# Fitting a nanobody to a greasy patch with an acidic rim

How do you cover an oily surface without upsetting the charges beside it? That is the problem posed by this site on a putative tellurite resistance protein from Caudoviricetes. Its helices expose leucine, valine and tyrosine side chains, with aspartates and glutamates close by. All the structures and binding outcomes here are computed, and none has been measured in an experiment.

Target sequence: MFNLFKKKARNAAAEVKKFERKDLMEATVGIAVLIMWADGNAEDSERDKIAKVLANNPALAAFGPEVQSTFNRFDSLCKESGFMLAKVSIMREIQDVKGDPREMEDVLVTGLTVALADGELEEPEEKILRQVATAFGLRIDDYL

Starting nanobody: EVQLVESGGGLVQAGGSLRLSCVASGIDVSKRIMAWYRQPPGNERDWVATIIRKLKQYADSVKGRFTVSRDNAKNTLYLQMNSLEPEDTATYYCWDFANDIWGQGTLVTVSS

Predicted complex (target, then binder):
Amino acid sequence: MFNLFKKKARNAAAEVKKFERKDLMEATVGIAVLIMWADGNAEDSERDKIAKVLANNPALAAFGPEVQSTFNRFDSLCKESGFMLAKVSIMREIQDVKGDPREMEDVLVTGLTVALADGELEEPEEKILRQVATAFGLRIDDYL
Amino acid sequence: EVQLVESGGGLVQAGGSLRLSCVASGIDVSKRIMAWYRQPPGNERDWVATIIRKLKQYADSVKGRFTVSRDNAKNTLYLQMNSLEPEDTATYYCWDFANDIWGQGTLVTVSS
Repeated sequence: MFNLFKKKARNAAAEVKKFERKDLMEATVGIAVLIMWADGNAEDSERDKIAKVLANNPALAAFGPEVQSTFNRFDSLCKESGFMLAKVSIMREIQDVKGDPREMEDVLVTGLTVALADGELEEPEEKILRQVATAFGLRIDDYL
Repeated sequence: EVQLVESGGGLVQAGGSLRLSCVASGIDVSKRIMAWYRQPPGNERDWVATIIRKLKQYADSVKGRFTVSRDNAKNTLYLQMNSLEPEDTATYYCWDFANDIWGQGTLVTVSS
């Protein structure tokens, strides 16, 4: 079970199940980057916020600096190739966890958490979440 | 300005129940990530429960006993606490993730 909120408690690391698979880490980072770029742009302040959320996630701790390097790779792809082409590639990475109900839910919950980090869910972000849920065979309305 | 006001704490016998309320202003709790934390006397603040839209997450120590919920019409977050144990004694806080804002807390004391 993925929980970004345990960092505020003394026992946060002991209570959080850490991700063990690189595919899950990459899918988790991938959906976060897609949400960040959902309206076709990513501002530096938004980029910094999301990078901090990912870097401070105890579930990703086993991967160390690989989380940041994966974030940078996907972010650069969006910036350099344009969002529409980058989205095709990043969606392929996200779908590497397809077929594992627990991992698919972890990825979708991460995306929802990132989308709500600034407050309320915006339409472009909801569209990304809906597309990922559809690709997983999940109903986004079970989470919204 | 975002404000969160907890209420519903008090003294209760072990095995009893309480429902805590967190009334929000300045935000719509139905659209936010909201959480409950608790601070036992002399200890650090511990995570209790989080609600993310329809998703609810709980600390292992409270699973099956506590339920987080909300009433959107009243803009209020709830924590239903059943089968209370002396170890649940703490000041309970609600928290708005996006703004990093806490309520003032409400004290729950569970006696043997």

Residues are numbered sequentially along each chain, without an antibody numbering scheme. The nanobody's CDR loops meet a helical stretch of the target bearing V109, L112, T113, L116 and A117, the following loop at D118 to E120, and the chain's end at D141 to L144. Its framework also touches the target's N-terminal segment.

Each variant changes the baseline, the best nanobody so far, and is compared with it.

## 1. T50N + R53L

Predicted binding is stronger with these two CDR2 changes, and the variant becomes the baseline. R53 rested against target L144, whereas leucine reaches both L144 and L116, plausibly a better match for that nonpolar pair. N50 gives up threonine's contact with target F5, and nanobody I52 loosens from target L112. This variant alone cannot divide the credit between the changes.

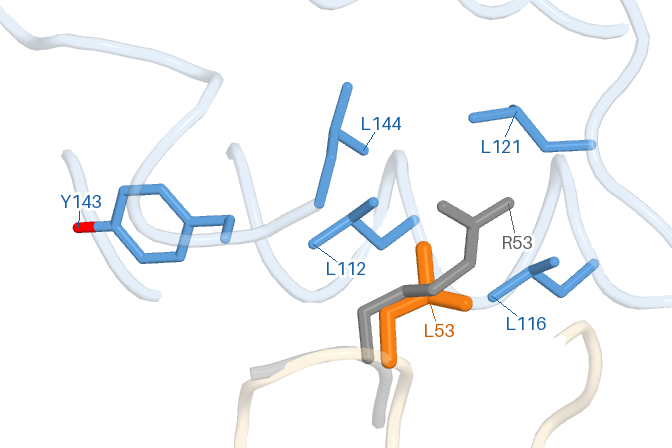
R53L beside target L112, L116, L121, Y143 and L144, with the old side chain in gray, the new one in orange and target residues in blue. Only one of the repeated predictions is pictured each time, with dashes for its possible hydrogen bonds; only those that persist from model to model count as bonds in the text.

## 2. R32L + L53F

This pair, in CDR1 and CDR2, is expected to reduce affinity sharply, so the baseline stays. R32 lay against target G119, and L53 against target L116 and L144. The variant cannot be placed reliably on the target, leaving no new contacts to interpret. Either the lost arginine or the bulkier ring could be responsible.

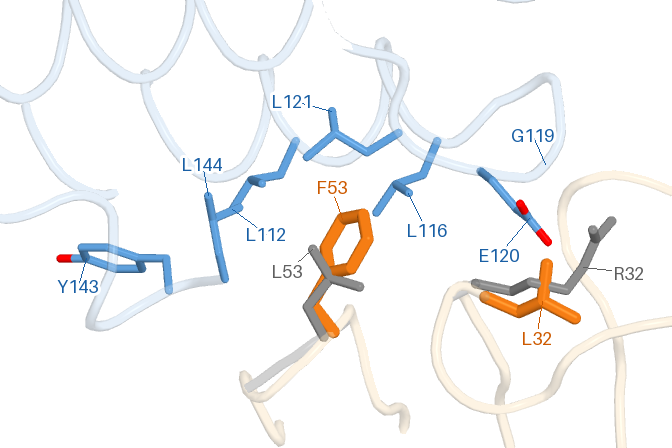
L53F and R32L laid onto the earlier design's pose, near target L116, G119, E120 and L144.

## 3. I52V

Trimming this CDR2 residue is predicted to diminish binding greatly, and the change is dropped. Isoleucine only grazes target V109, L112, T113, L116 and Y143, while valine settles against L112. The contacts do not explain so large a penalty for losing one carbon.

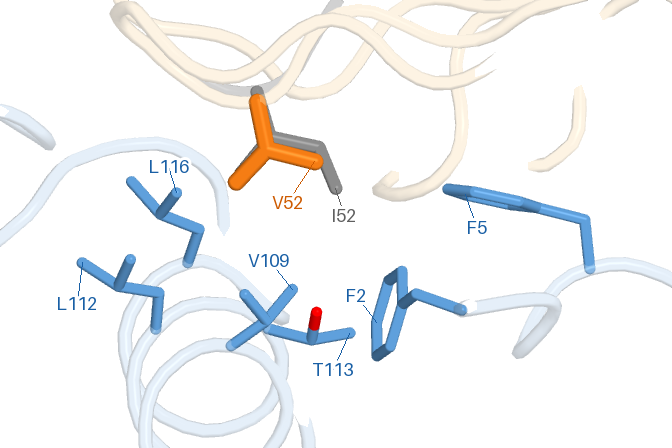
I52V with target V109, L112, T113 and L116.

## 4. I33F

Phenylalanine at this CDR1 position is expected to enhance affinity and joins the baseline. It meets the same target residues as isoleucine, T113 and L116, and nanobody F97 now reaches L116 too. The broad ring probably covers this face of the helix more completely, helping to enclose the exposed leucine.

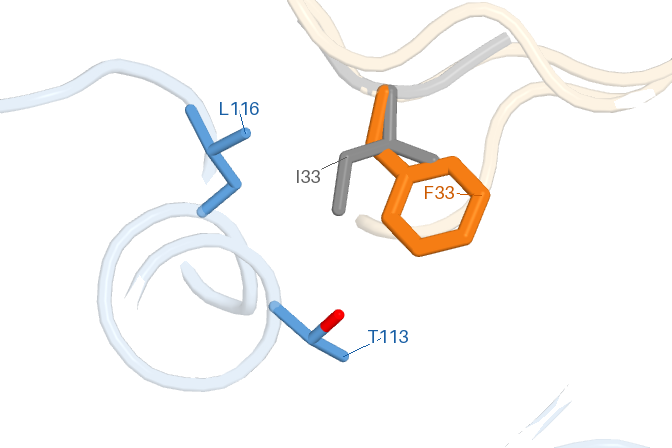
I33F with target T113 and L116, the old binder laid onto the new pose.

## 5. L53G

With glycine here in CDR2, predicted binding is far weaker, and leucine stays. The side chain that spanned target L116 and L144 is gone, and no trustworthy arrangement of the complex emerges. Losing that nonpolar bridge is a likely cause, though glycine may also make the loop floppier.

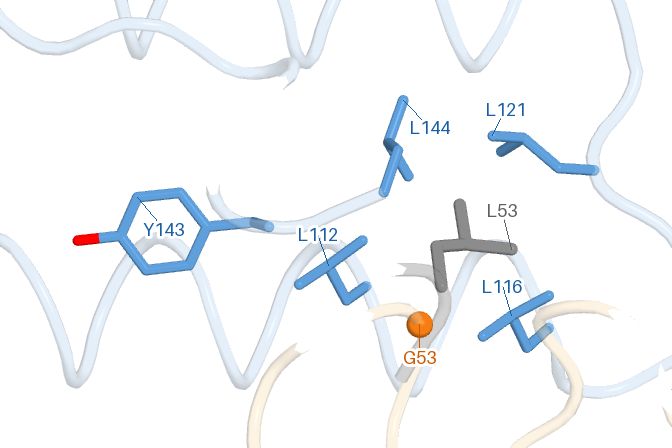
L53G with target L112, L116, L121, Y143 and L144.

## 6. L55V

This CDR2 change is predicted to boost binding and is carried forward. Both leucine and valine sit against target V109 and Y143, so the partners alone do not explain the gain. The shorter, beta-branched valine may fit more comfortably or steady the loop.

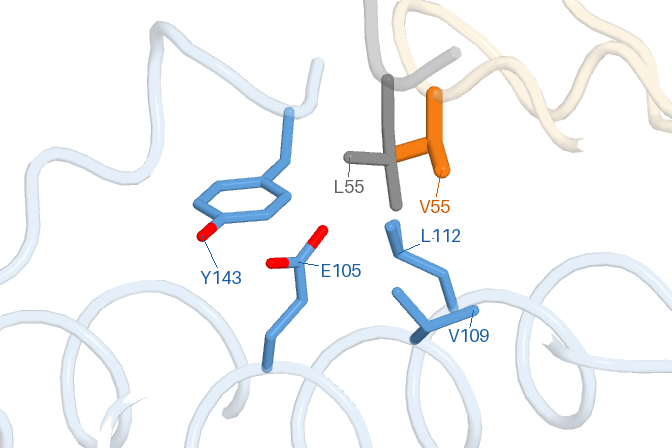
L55V with target E105, V109, L112 and Y143.

## 7. L53R

Restoring the original arginine in CDR2 makes predicted binding much weaker, so the baseline holds. Arginine still reaches target L116 and L144, but the nanobody repositions. Its I52 moves onto target L112, T113 and L116, while its F33 and F97 lose L116 and its R32 leaves target G119.

A long, charged side chain seems to suit this spot poorly. Because only one residue changes, the result also suggests that leucine contributed to the first variant's gain.

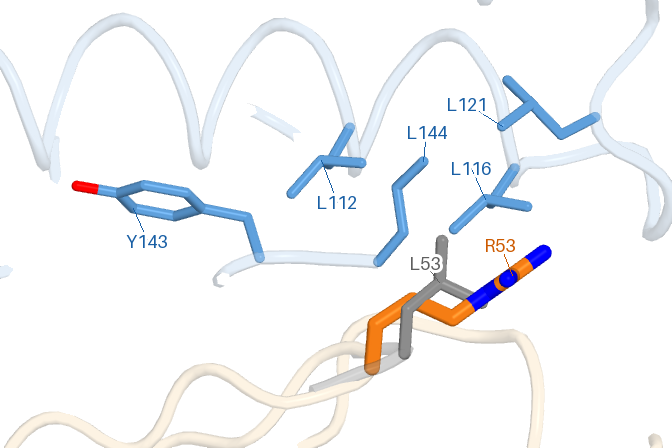
L53R with target L112, L116, L121, Y143 and L144.

## 8. D100E

Lengthening this CDR3 acid leaves predicted binding about the same, and it is not adopted. D100 formed a salt bridge with target K8 in the starting design, but it has no lasting partner in the baseline, and glutamate finds none either. Nanobody I52 and L53 pick up target L112 without evident benefit.

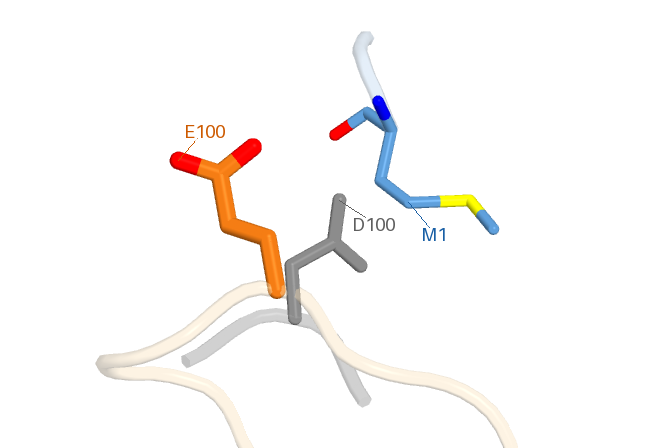
D100E with target M1.

## 9. K31Y

Expected affinity falls steeply with this CDR1 change, which is discarded. Lysine lay against target E120. Tyrosine only brushes target L116 and G119, and the nanobody moves from its earlier position. A flexible, positive side chain probably suits this acidic edge better than a neutral ring, although no salt bridge is modelled for K31.

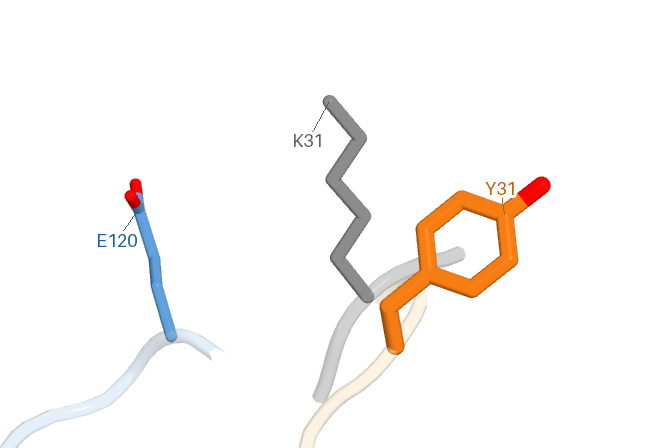
K31Y with target E120.

## 10. Y58M + F97L

Together these changes make little difference to predicted binding, and the baseline is kept. Position 58, in CDR2, has no persistent hold on the target as either residue. In CDR3, F97 covered target T113, L116 and A117, while leucine just skims T113. The ring may be dispensable, though Y58M could be masking a cost.

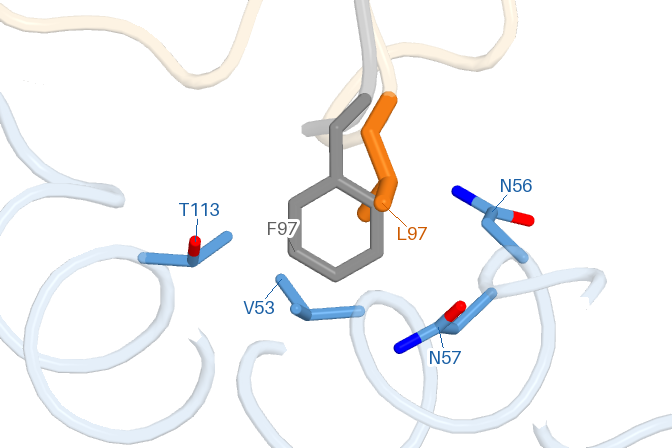
F97L with target V53, N56, N57 and T113, the old binder laid onto the new pose.

## 11. L53Q + V55L

These CDR2 changes are predicted to diminish binding severely, and neither is kept. The nanobody docks differently, with glutamine losing target L144 and only glancing off L116 and G119. L55 retains valine's partners, target V109 and Y143. A polar amide is probably a poor substitute at 53, but the variant also undoes the favorable L55V, so both may contribute.

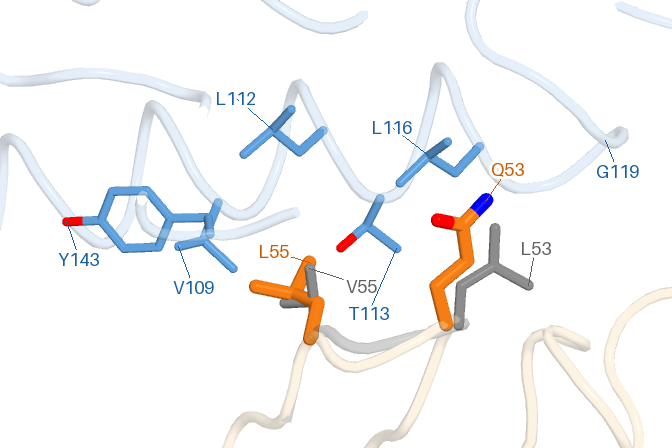
V55L and L53Q with target V109, L116, G119 and Y143, the old binder laid onto the new pose.

## 12. R32K + N50F

Predicted binding is much weaker for this pair, leaving the baseline in place. In CDR1, K32 keeps arginine's contact with target G119 and adds a salt bridge to E120, but neighboring K31 loses E120. In CDR2, N50 grazed target F2, and phenylalanine merely grazes F2 and V109. Nanobody I52 closes onto target L112, T113 and L116.

The cost cannot be assigned to either change, but a new salt bridge clearly does not guarantee a better prediction.

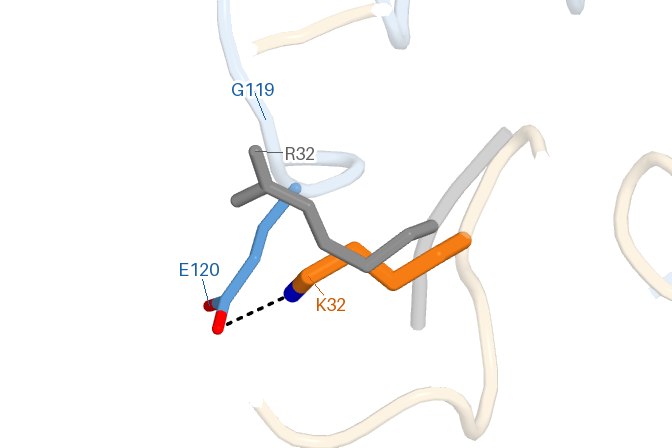
R32K with target G119 and E120.

## 13. I52R

Arginine at this CDR2 position is expected to reduce affinity substantially, so isoleucine remains. Where isoleucine touched lightly, arginine presses against target V109 and L112 and hydrogen-bonds to T113. The nanobody shifts, and its L53 trades target L116 for L112.

Burying a charge here may cost more than the hydrogen bond returns. Since valine also fares badly, the position seems to need a particular shape as well as nonpolar character.

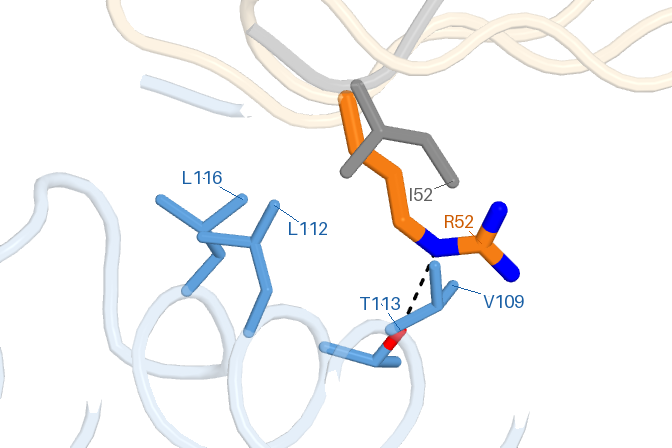
I52R with target V109, L112, T113 and L116.

## 14. F97M

Predicted binding is essentially unchanged by this CDR3 change, and the baseline keeps phenylalanine. Methionine preserves the contacts with target T113, L116 and A117 and adds L4 as the nanobody resettles. Taken with the leucine variant, this suggests that position 97 accepts several nonpolar shapes.

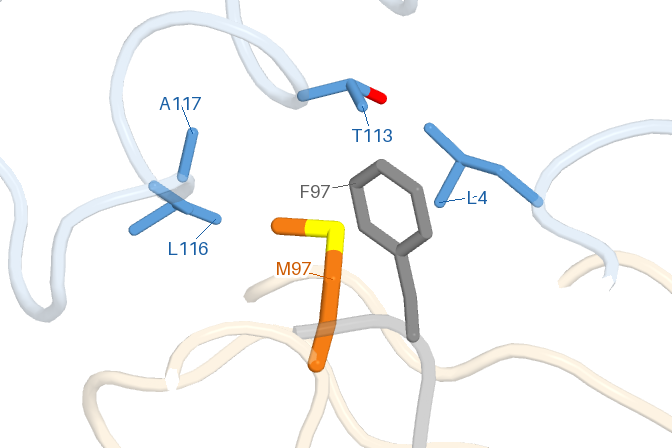
F97M with target L4, T113, L116 and A117.

## 15. F33L

Leucine here in CDR1 is predicted to diminish binding, and it is set aside. It keeps target T113 but loses L116. As the nanobody moves, its F97 also leaves L116 and picks up target V53, and its R32 loses target G119. Phenylalanine now compares favorably with both isoleucine and leucine, which points to the value of a larger, flatter side chain.

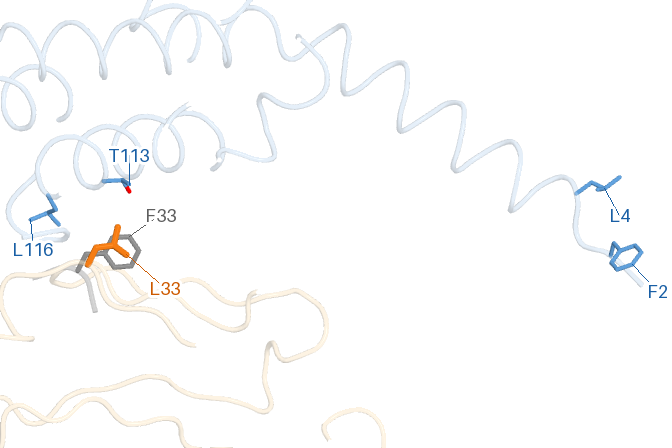
F33L with target F2, L4, T113 and L116.

## The best design

The best nanobody carries I33F + T50N + R53L + L55V. Its predicted binding is far stronger than the starting design's, and its interface is modelled with confidence.

Final nanobody: EVQLVESGGGLVQAGGSLRLSCVASGIDVSKRFMAWYRQPPGNERDWVANIILKVKQYADSVKGRFTVSRDNAKNTLYLQMNSLEPEDTATYYCWDFANDIWGQGTLVTVSS

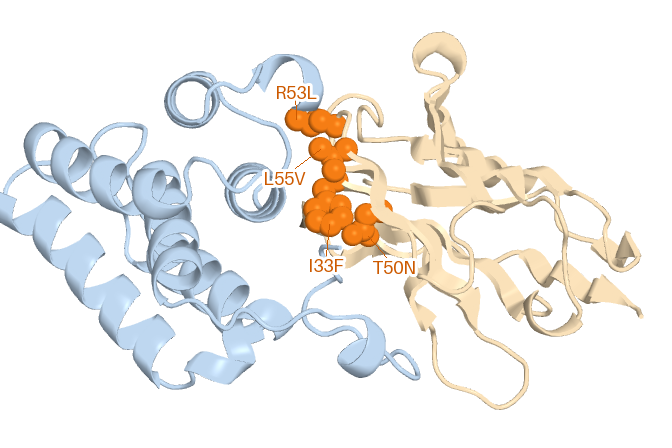
The whole final complex, with the target in pale blue, the nanobody in pale orange and side chains that differ from the start as orange spheres.

## What this target wants

The predictions favor a closely fitted nonpolar cover for target L116, formed by nanobody positions 33, 53 and 97. They prefer an aromatic ring at 33 and leucine at 53, which also reaches target L144. Position 97 is more forgiving, with methionine serving about as well as phenylalanine. Nearby, they favor compact valine at 55 against target V109 and Y143, and isoleucine at 52 despite its light contacts.

At the rim, the favored design keeps K31 against target E120 and R32 against target G119. Nanobody K54 hydrogen-bonds to the backbone of target D141 and Y143, and framework W47 rests on target N3, though neither position was varied.

The predictions argue against arginine at 52 or 53, against shrinking either residue, and against tyrosine at 31. Extra salt bridges or hydrogen bonds are no reason in themselves to keep a change, especially when they come at the expense of the contacts around target L116 and E120.